# Mutating a nanobody against a DUF945 domain-containing protein

The target was a DUF945 domain-containing protein from Gammaproteobacteria.

Target sequence: MHTLSREQLNTLAPAIFATAPDQAVSDRYGFVPTCAVVDALQGEGWFPVRAQQTRVRDPQQRDTTRHMVRFRQDPARQIHVGDSVAELVLTNSHNRTAAYQLDLGLFRLVCSNGMVTPVGDMGGIRVRHGNKVVDQILEGSLALIDEAPSIAESVERFQAMRLTEAESQLYAQSALTLRYGEDWKELSPVTPEAILQARRPEDRDGNLWRVFNRTQENLMKGGLSGRSATGRHTRTRAIRSVTEDVRLNRALWQLTEHFALLKSGSIAA

Starting nanobody sequence: QLQLVESGGGLVQAGGSMRLSCAASRNIDDMIMGWHRQAPGKQRELVAKIFVLLTIYADSVKGRFTISRDNTKNTVYLQMNSLKVEDTAVYYCAAYDHDELQKYWGQGTQVTVSS

A model of the two together, with the target as the first chain:
């Protein structure tokens, strides 16, 4: 699949085409449909390639729930970082809980796995709903793509950092804490060892980049065999929620950055 | 949206110990929490930060200061041992909500180390 059509976008994430916000938002909420922002990004050469929407039980919330679109440039203009391609990741909802958010991301072609790679002091762009949303998102897209060399430098740095077994365990325990909370030892169906397992030979390397790749993919895709809190056999679930996808991806990138700082002994204030 | 309140500052003799506390108005489990300090005439600097299981310290405080958190109280601590006169500063609690892309600061607490 290359570029998603408007019909495909509507099927995958109907909230993109919502024309009104949730009734719970205030009258001061400056509504801009997500499709207007998608159209503007397409006009600047950013094409939608993936979309998803948080599943909600209440049909009346389907048009206002959190949704995400991932964008790529034309193949000739794409920015490659290792085995990944740079993407823009747009998230929004039409209820009172979210602003428009634009992030730089990486997409691993070998496994069709999307990452969110926060950059700069704030780790992305947040834009409150209002009449300047389109202009601010377009300006933000330029600022984020200017950070792509910084992401490439980070990936090279992570690849150069070899982890001991104990360090890989600390990373995995921290990742399970991010996913399952402090009670992860009781709540996680899988061990740190399980989420460190490589799904392909190129991910077996002991550097920080590959430890991140294995951990992130295993947490996102699920399907690992494990034990429930009562000892029964189970499998971990894939992350289907837009909110959890973005939250955990951002958190894992931040974990990787902090781990790199800890390992190097450097303090970046 | 998030309020941070520092406490525990005051006057202490060089070589002494002190513990600072930062109480948050809501859950901070997913946030990057930190302590910064600003001495008179200097820029604010990072002292320590904690994210999940990972703690990072400025070189000037390594081995003397320990950052920790108590999730049940939404509180972050800075245990300061072997205090030096150059540790005299206003200490600020900070939170970074990476999901909301928001930084929050406390009002600061004065720490004065006398020789």
């Amino acid at each position: 699949m290359h570029t998603l059509s408007r019909e495909q976008l509507n099927t995958l994430a109907p909230a993109i085409f919502a024309t009104a916000p949730d009734q719970a938002v205030s009258d001061r909420y400056g509504f801009v449909p997500t499709c207007a922002v998608v159209d503007a990004l397409q006009g600047e050469g950013w094409f939608p390639v993936r979309a998803q929407q948080t599943r909600v039980r209440d049909p009346q919330q389907r048009d206002t729930t959190r949704h995400m679109v991932r964008f790529r440039q034309d193949p000739a203009r794409q920015i490659h970082v290792g085995d990944s391609v740079a993407e823009l990741v747009l998230t929004n909802s039409h209820n009172r809980t979210a602003a428009y958010q634009l992030d730089l991301g990486l997409f691993r072609l070998v496994c069709s796995n999307g990452m969110v790679t926060p950059v700069g002091d704030m780790g992305g762009i947040r834009v409150r709903h209002g009449n300047k949303v389109v202009d601010q998102i377009l300006e933000g897209s330029l600022a984020l793509i200017d950070e792509a060399p910084s992401i490439a430098e980070s990936v090279e740095r992570f690849q150069a950092m070899r982890l001991t077994e104990a360090e890989s365990q600390l990373y995995a325990q921290s990742a399970l804490t991010l996913r399952y909370g402090e009670d992860w030892k009781e709540l996680s169906p899988v061990t740190p060892e399980a989420i460190l397992q490589a799904r392909r030979p190129e991910d077996r390397d002991g550097n920080l980049w590959r430890v991140f790749n294995r951990t992130q993919e295993n947490l996102m895709k699920g399907g690992l065999s494990g034990r429930s809190a009562t000892g029964r056999h189970t499998r971990t679930r894939a992350i289907r929620s837009v909110t959890e996808d973005v939250r955990l991806n951002r958190a894992l990138w931040q974990l990787t950055e902090h781990f790199a700082l800890l390992k190097s002994g450097s303090i970046a204030a | 949206q998030l309020q941070l309140v520092e406490s525990g500052g005051g006057l202490v003799q060089a070589g002494g110990s002190m513990r600072l506390s930062c109480a948050a108005s809501r859950n901070i489990d997913d946030m990057i929490m930190g302590w910064h300090r600003q001495a008179p005439g200097k820029q604010r600097e990072l002292v320590a930060k904690i994210f999940v299981l990972l703690t990072i310290y400025a070189d000037s405080v390594k081995g003397r200061f320990t950052i920790s958190r108590d999730n049940t109280k939404n509180t972050v601590y800075l245990q300061m041992n072997s205090l030096k006169v150059e540790d005299t500063a206003v200490y600020y609690c900070a939170a970074y909500d990476h999901d909301e892309l928001q930084k929050y600061w406390g009002q600061g607490t004065q720490v004065t180390v006398s020789s």

Every structure and every effect on binding was computed by a predictive model rather than measured.

## Trial 1: F51S, L53T, Y96I and E100M

When F51S, L53T, Y96I and E100M were made in the starting design, the first incumbent, predicted binding fell sharply. In the binder's CDR2 loop, Phe51 had rested against target Leu178, Gln254, Leu255 and His258, and Leu53 against target Leu170, Gln173 and Ser174. In CDR3, Tyr96 had hydrogen-bonded to the backbone of target Met122, and Glu100 had formed a salt bridge with target Arg126.

The variant could not be placed reliably. Small polar side chains probably covered the target's leucines poorly, though no single mutation could be blamed.

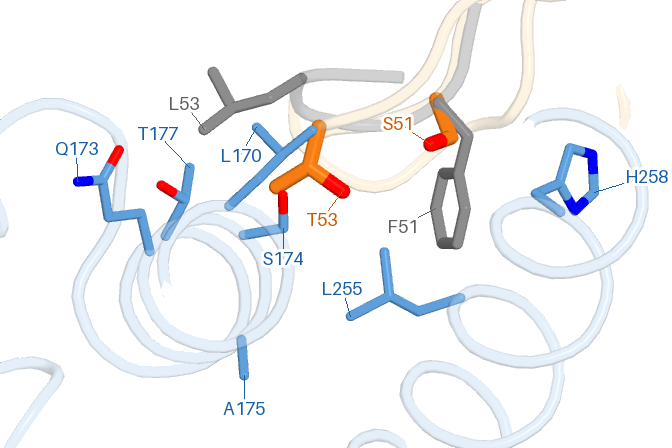
L53T and F51S overlaid on the incumbent's pose, with old side chains gray, new ones orange and target residues, including Leu170, Ser174 and Leu255, blue. Here and below, any dashes link polar atoms that lie close in one sampled model; only those that persist from model to model count as bonds in the text.

## Trial 2: F51W, L53T, L54T and H98D

Given F51W, L53T, L54T and H98D, the model expected greatly diminished binding and found no trustworthy pose. Binder Leu54 had nestled among target Leu170, Leu255, His258 and Phe259, while binder His98 had touched target Ala251. The threonines offered less hydrocarbon, tryptophan needed more room, and aspartate added a charge that is costly to bury. Any of these could have contributed.

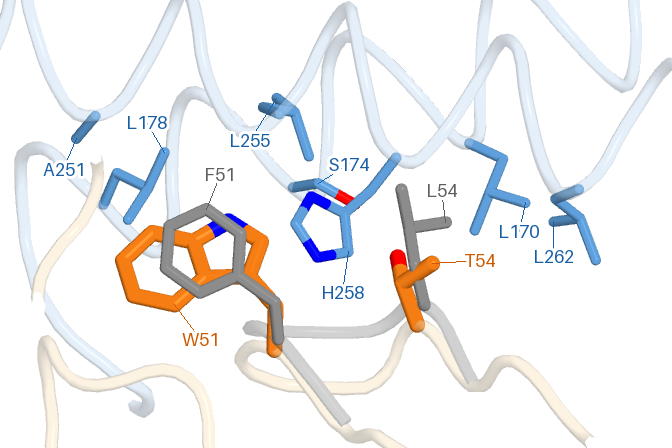
F51W and L54T overlaid on the incumbent's pose, near target Leu170, Leu178, Leu255 and His258.

## Trial 3: D30L, L53K, Y96E and K103V

The predicted affinity of the D30L, L53K, Y96E and K103V variant came out ahead, making it the incumbent. In CDR1, Asp30 had formed a salt bridge with target Arg247, whereas Leu30 lay against target Thr177 and Leu178. Binder Ile32 also gained contact with target Gln254.

Binder Lys53 and Glu96 lost their predecessors' contacts, and Val103 had no steady partner where lysine had grazed target Asp121 and Met122. New nonpolar packing may have helped, but a combined gain can hide individually harmful mutations.

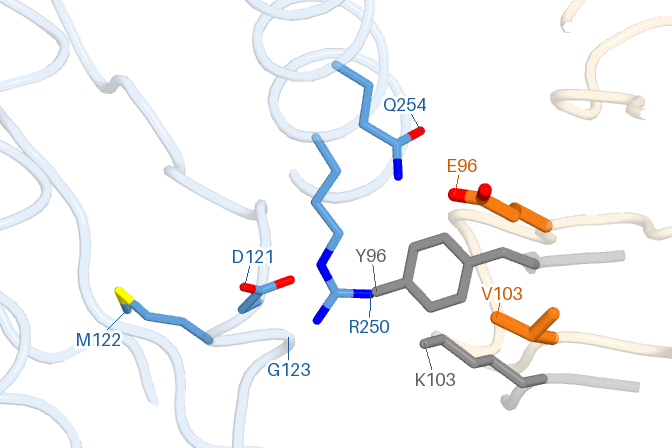
Y96E and K103V, with target Asp121, Met122, Arg250 and Gln254.

## Trial 4: F51Q

Had F51Q been adopted, the target would have been held far more weakly, according to the prediction. No dependable pose emerged, and this time binder position 51 had changed alone. Glutamine's flexible, polar amide was presumably a poor substitute for a hydrophobic ring beside the target's helical Leu178 and Leu255, whose side chains offer no hydrogen bonds.

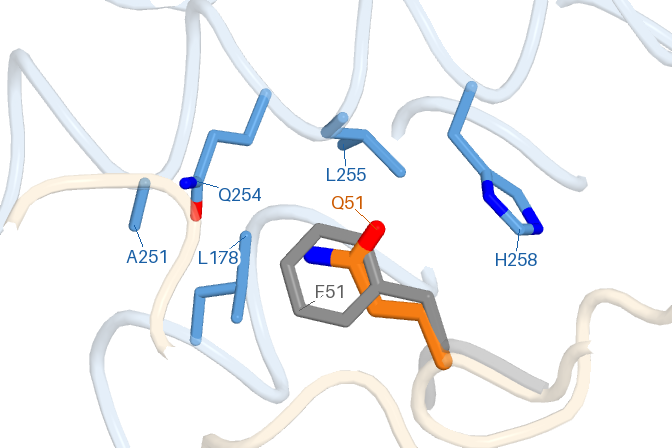
F51Q overlaid on the incumbent's pose, among target Leu178, Gln254, Leu255 and His258.

## Trial 5: L101F

The model suggested that L101F left affinity about where it was, so the incumbent stayed. In CDR3, Leu101 had touched target Gly124 and Arg250. Phenylalanine kept the arginine contact and traded Gly124 for target Gln101, Met122 and Gly123, while a backbone hydrogen bond between binder Asp99 and target Arg250 disappeared. The larger side chain rearranged contacts without evident benefit.

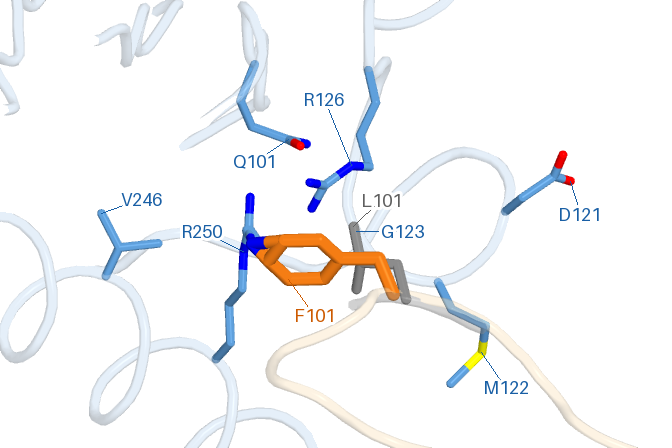
L101F, with target Gln101, Met122, Gly123 and Arg250.

## Trial 6: V103K

When V103K was made, predicted binding went up, and the restored lysine was carried forward. Neither residue at this CDR3 position touched the target steadily, so direct contacts did not explain the gain. Elsewhere, binder Leu46 and Ile56 came against target Ile267, and binder Lys49 against target His258. Lysine may have acted indirectly, by altering how the nanobody sat.

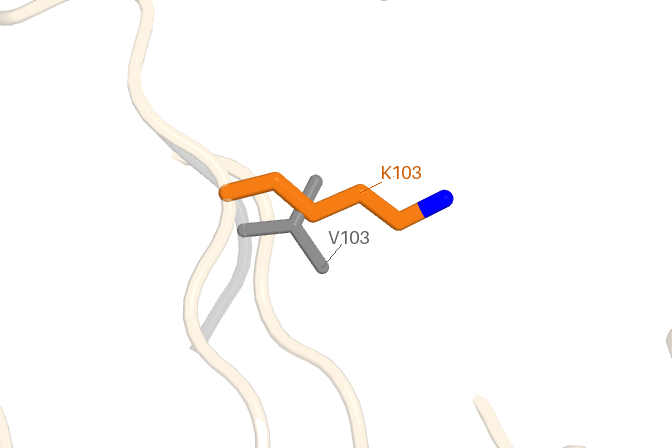
V103K, with no target residue near enough to be drawn.

## Trial 7: E96Y

Given E96Y, the model expected much poorer binding, and glutamate was retained. Glu96 in CDR3 had only brushed target Gln254, whereas tyrosine both packed against it and hydrogen-bonded to it. The contacts therefore did not account for the loss. An extra hydrogen bond in a modelled structure is no guarantee of a better design.

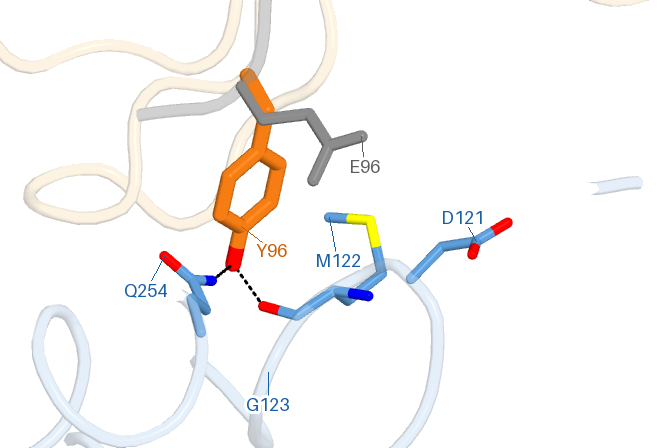
E96Y, with target Asp121, Met122, Gly123 and Gln254.

## Trial 8: F51S, H98S and E100K

Set against the incumbent, the F51S, H98S and E100K variant came out far behind in predicted affinity, and its placement was uncertain. Besides removing the binder's Phe51 ring, it shortened His98, which had contacted target Ala251 and hydrogen-bonded to target Gln254. It also reversed the charge of binder Glu100, the salt-bridge partner of target Arg126. Repulsion may have contributed, although F51Q suggested that a polar residue at position 51 could suffice.

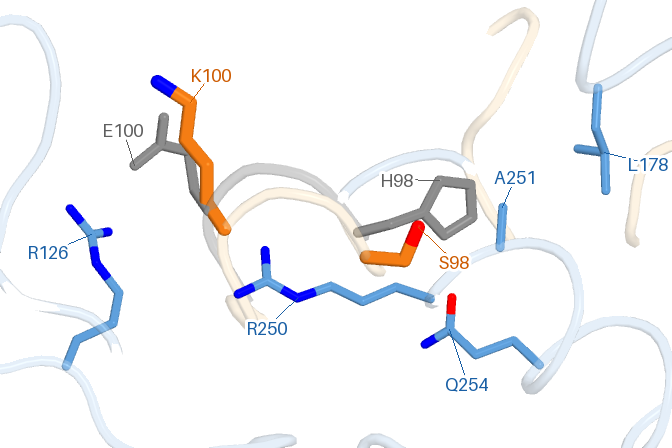
H98S and E100K overlaid on the incumbent's pose, near target Arg126, Arg250, Ala251 and Gln254.

## Trial 9: F51L, V52L and D99K

Had F51L, V52L and D99K been adopted, the modelled grip on the target would have been about equally tight, so the incumbent remained. Binder Leu51 still reached target Leu255 and His258, though no longer Leu178 or Gln254. Binder Leu52 covered target Ser174, Thr177 and Leu178, as valine had. In CDR3, Lys99 kept aspartate's packing against target Arg247 and its backbone hydrogen bond to target Arg250, neither of which requires a negative charge.

At least in this combination, position 51 seemed to need hydrophobicity more than aromaticity.

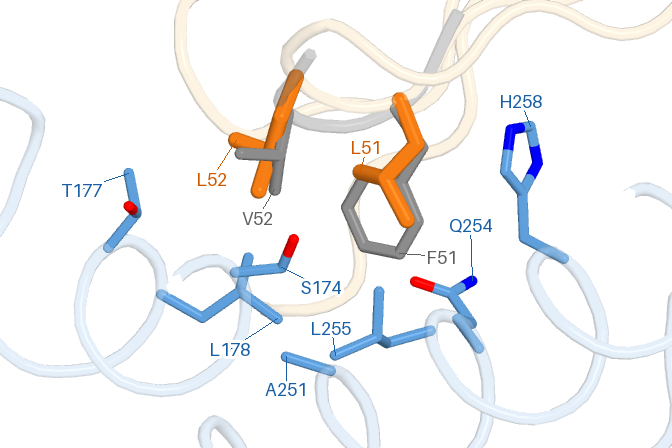
F51L and V52L, with target Ser174, Thr177, Leu178, Leu255 and His258.

## Trial 10: D29S, K53L and I56L

The model suggested that D29S, K53L and I56L left affinity much higher than before, and all three entered the incumbent. In CDR1, serine removed a negative charge that had sat near target Glu182. In CDR2, Leu53 regained the packing on target Leu170, Gln173 and Ser174 that lysine had lacked. Binder Leu56 kept isoleucine's contacts with target Leu261 and Leu262 but lost those with His258 and Ile267.

Binder Leu54 also returned to target Leu255, and binder Lys49 hydrogen-bonded to target His258. Relieved repulsion and restored hydrophobic packing were plausible causes, though their shares could not be separated.

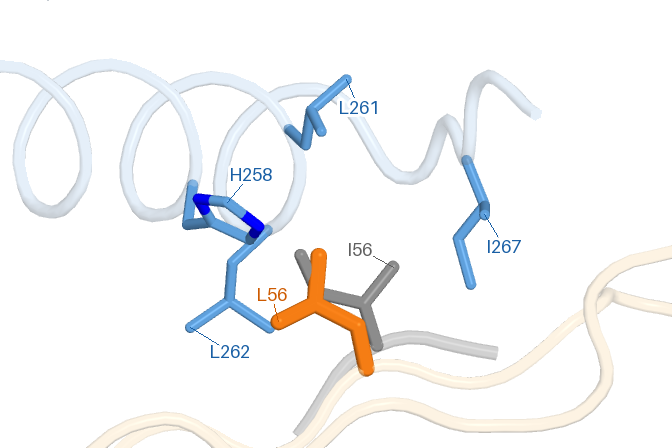
I56L, with target His258, Leu261, Leu262 and Ile267.

## Trial 11: S29G, F51Y, V52L and D99K

When S29G, F51Y, V52L and D99K were made, predicted binding dropped steeply. Binder Gly29, Tyr51 and Leu52 kept their predecessors' partners, and the tyrosine added a hydrogen bond to the backbone of target Ala251. However, binder Lys99 had no steady contact, and binder Leu30 slipped off target Leu178.

V52L and D99K had been tolerated in trial 9, albeit in another background. That cast suspicion on a hydroxyl in hydrophobic surroundings, or on glycine loosening CDR1.

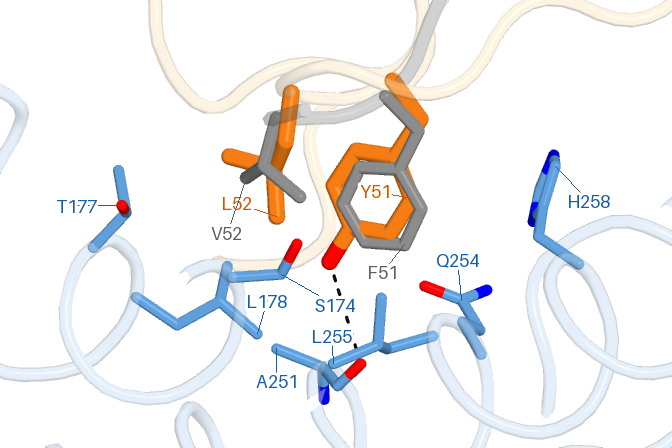
F51Y and V52L, with target Thr177, Leu178, Ala251 and Leu255.

## Trial 12: T55S, Y57D, E96R and D99E

Given T55S, Y57D, E96R and D99E, the model expected severely diminished binding. CDR2 positions 55 and 57 made at most glancing contact before or after, and binder Glu99 lay against target Arg247 as aspartate had. Binder Arg96 gained a salt bridge with target Asp121, but binder Ile32 lost its packing on target Gln254 and His258. The new ion pair may have come at the expense of the fit against that helix, though no mutation was isolated.

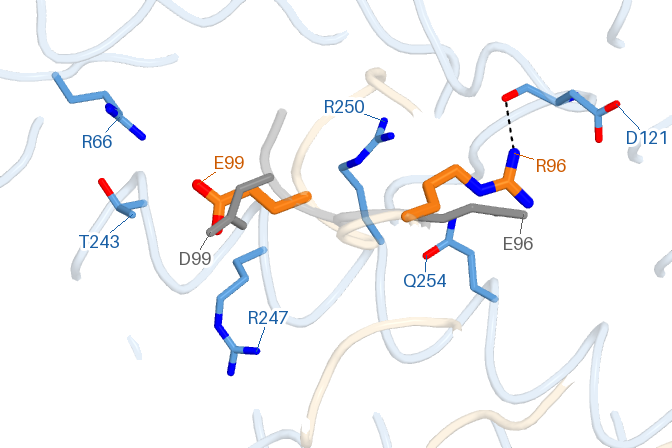
D99E and E96R, with target Asp121, Arg247, Arg250 and Gln254.

## Trial 13: V52A, L53R, H98Q and K103T

The computed affinity of the V52A, L53R, H98Q and K103T variant came out far behind the incumbent's. Binder Ala52 kept valine's partners with less bulk, and Thr103, like lysine, had no steady contact. Binder Arg53 held target Gln173 but lost Leu170 and Ser174, while binder Gln98 gave up target Ala251 and the hydrogen bond to Gln254. Like lysine earlier, arginine seemed ill suited to the patch that Leu53 covered, although the other mutations may have shared the cost.

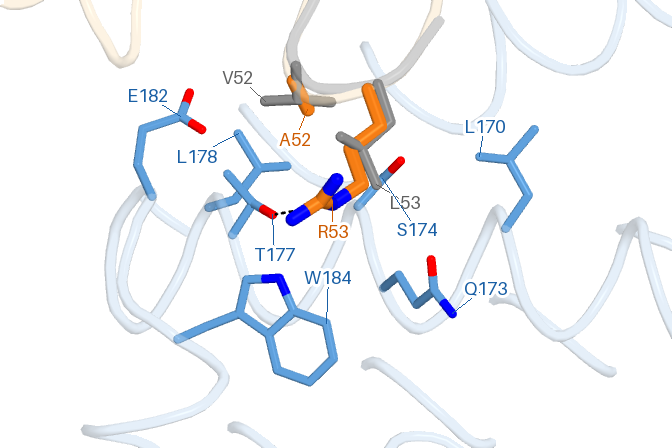
L53R and V52A, with target Leu170, Gln173, Ser174, Thr177 and Leu178.

## Trial 14: K103R

Had K103R been adopted, the target would have been held about as tightly in the prediction, so lysine stayed. Binder Arg103 formed a salt bridge with target Asp121 that lysine had lacked, while binder Ile32 lost contact with target His258. Ion pairs at an interface's edge often yield little because water competes for both charges, which may have applied here.

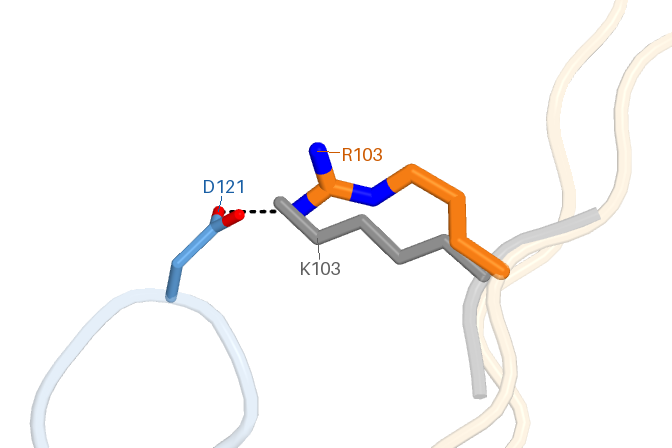
K103R, with target Asp121.

## The final design and the target's preferences

The best design overall came from trial 10 and was predicted to bind far better than the start. It carried D29S, D30L, I56L and Y96E, with Leu53 and Lys103 back as they began.

Final nanobody sequence: QLQLVESGGGLVQAGGSMRLSCAASRNISLMIMGWHRQAPGKQRELVAKIFVLLTLYADSVKGRFTISRDNTKNTVYLQMNSLKVEDTAVYYCAAEDHDELQKYWGQGTQVTVSS

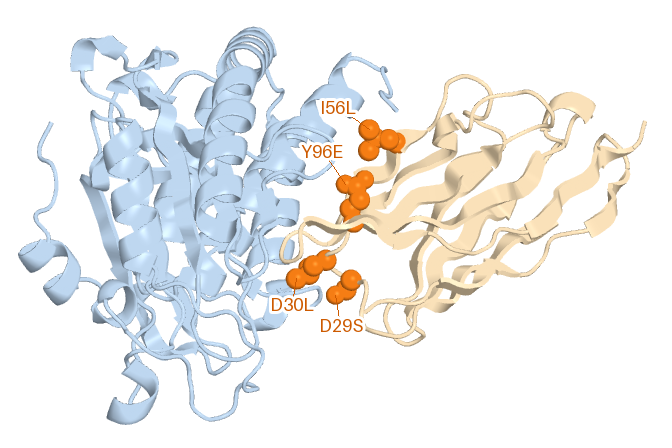
The whole final complex, with the target pale blue, the binder pale orange and side chains that differ from the start as orange spheres.

The predictions favored a hydrophobic CDR2 laid across the target's helical surface, from Leu170 to Leu178 and from Gln254 to Leu262. Binder Phe51 was central, supported by Val52, Leu53, Leu54 and Leu56, with Lys49 hydrogen-bonding to target His258. Leucine appeared acceptable at binder positions 51 and 52. In CDR1, the favored combination placed nonpolar Leu30 by target Leu178 and neutral Ser29 by target Glu182.

In CDR3, the best design kept His98 against target Ala251 and Gln254, Asp99 against target Arg247, Glu100 by target Arg126, and Leu101, replaceable by phenylalanine, against target Arg250. Single mutations favored glutamate over tyrosine at binder position 96 and lysine over valine at 103, for reasons that direct contacts did not reveal.

The predictions argued most clearly against a polar side chain at binder position 51. Less certainly, because the mutations came in groups, they disfavored polar or charged residues at 53, threonine at 54, an acid at 29 and replacement of His98. Adding a salt bridge to target Asp121 brought no predicted gain.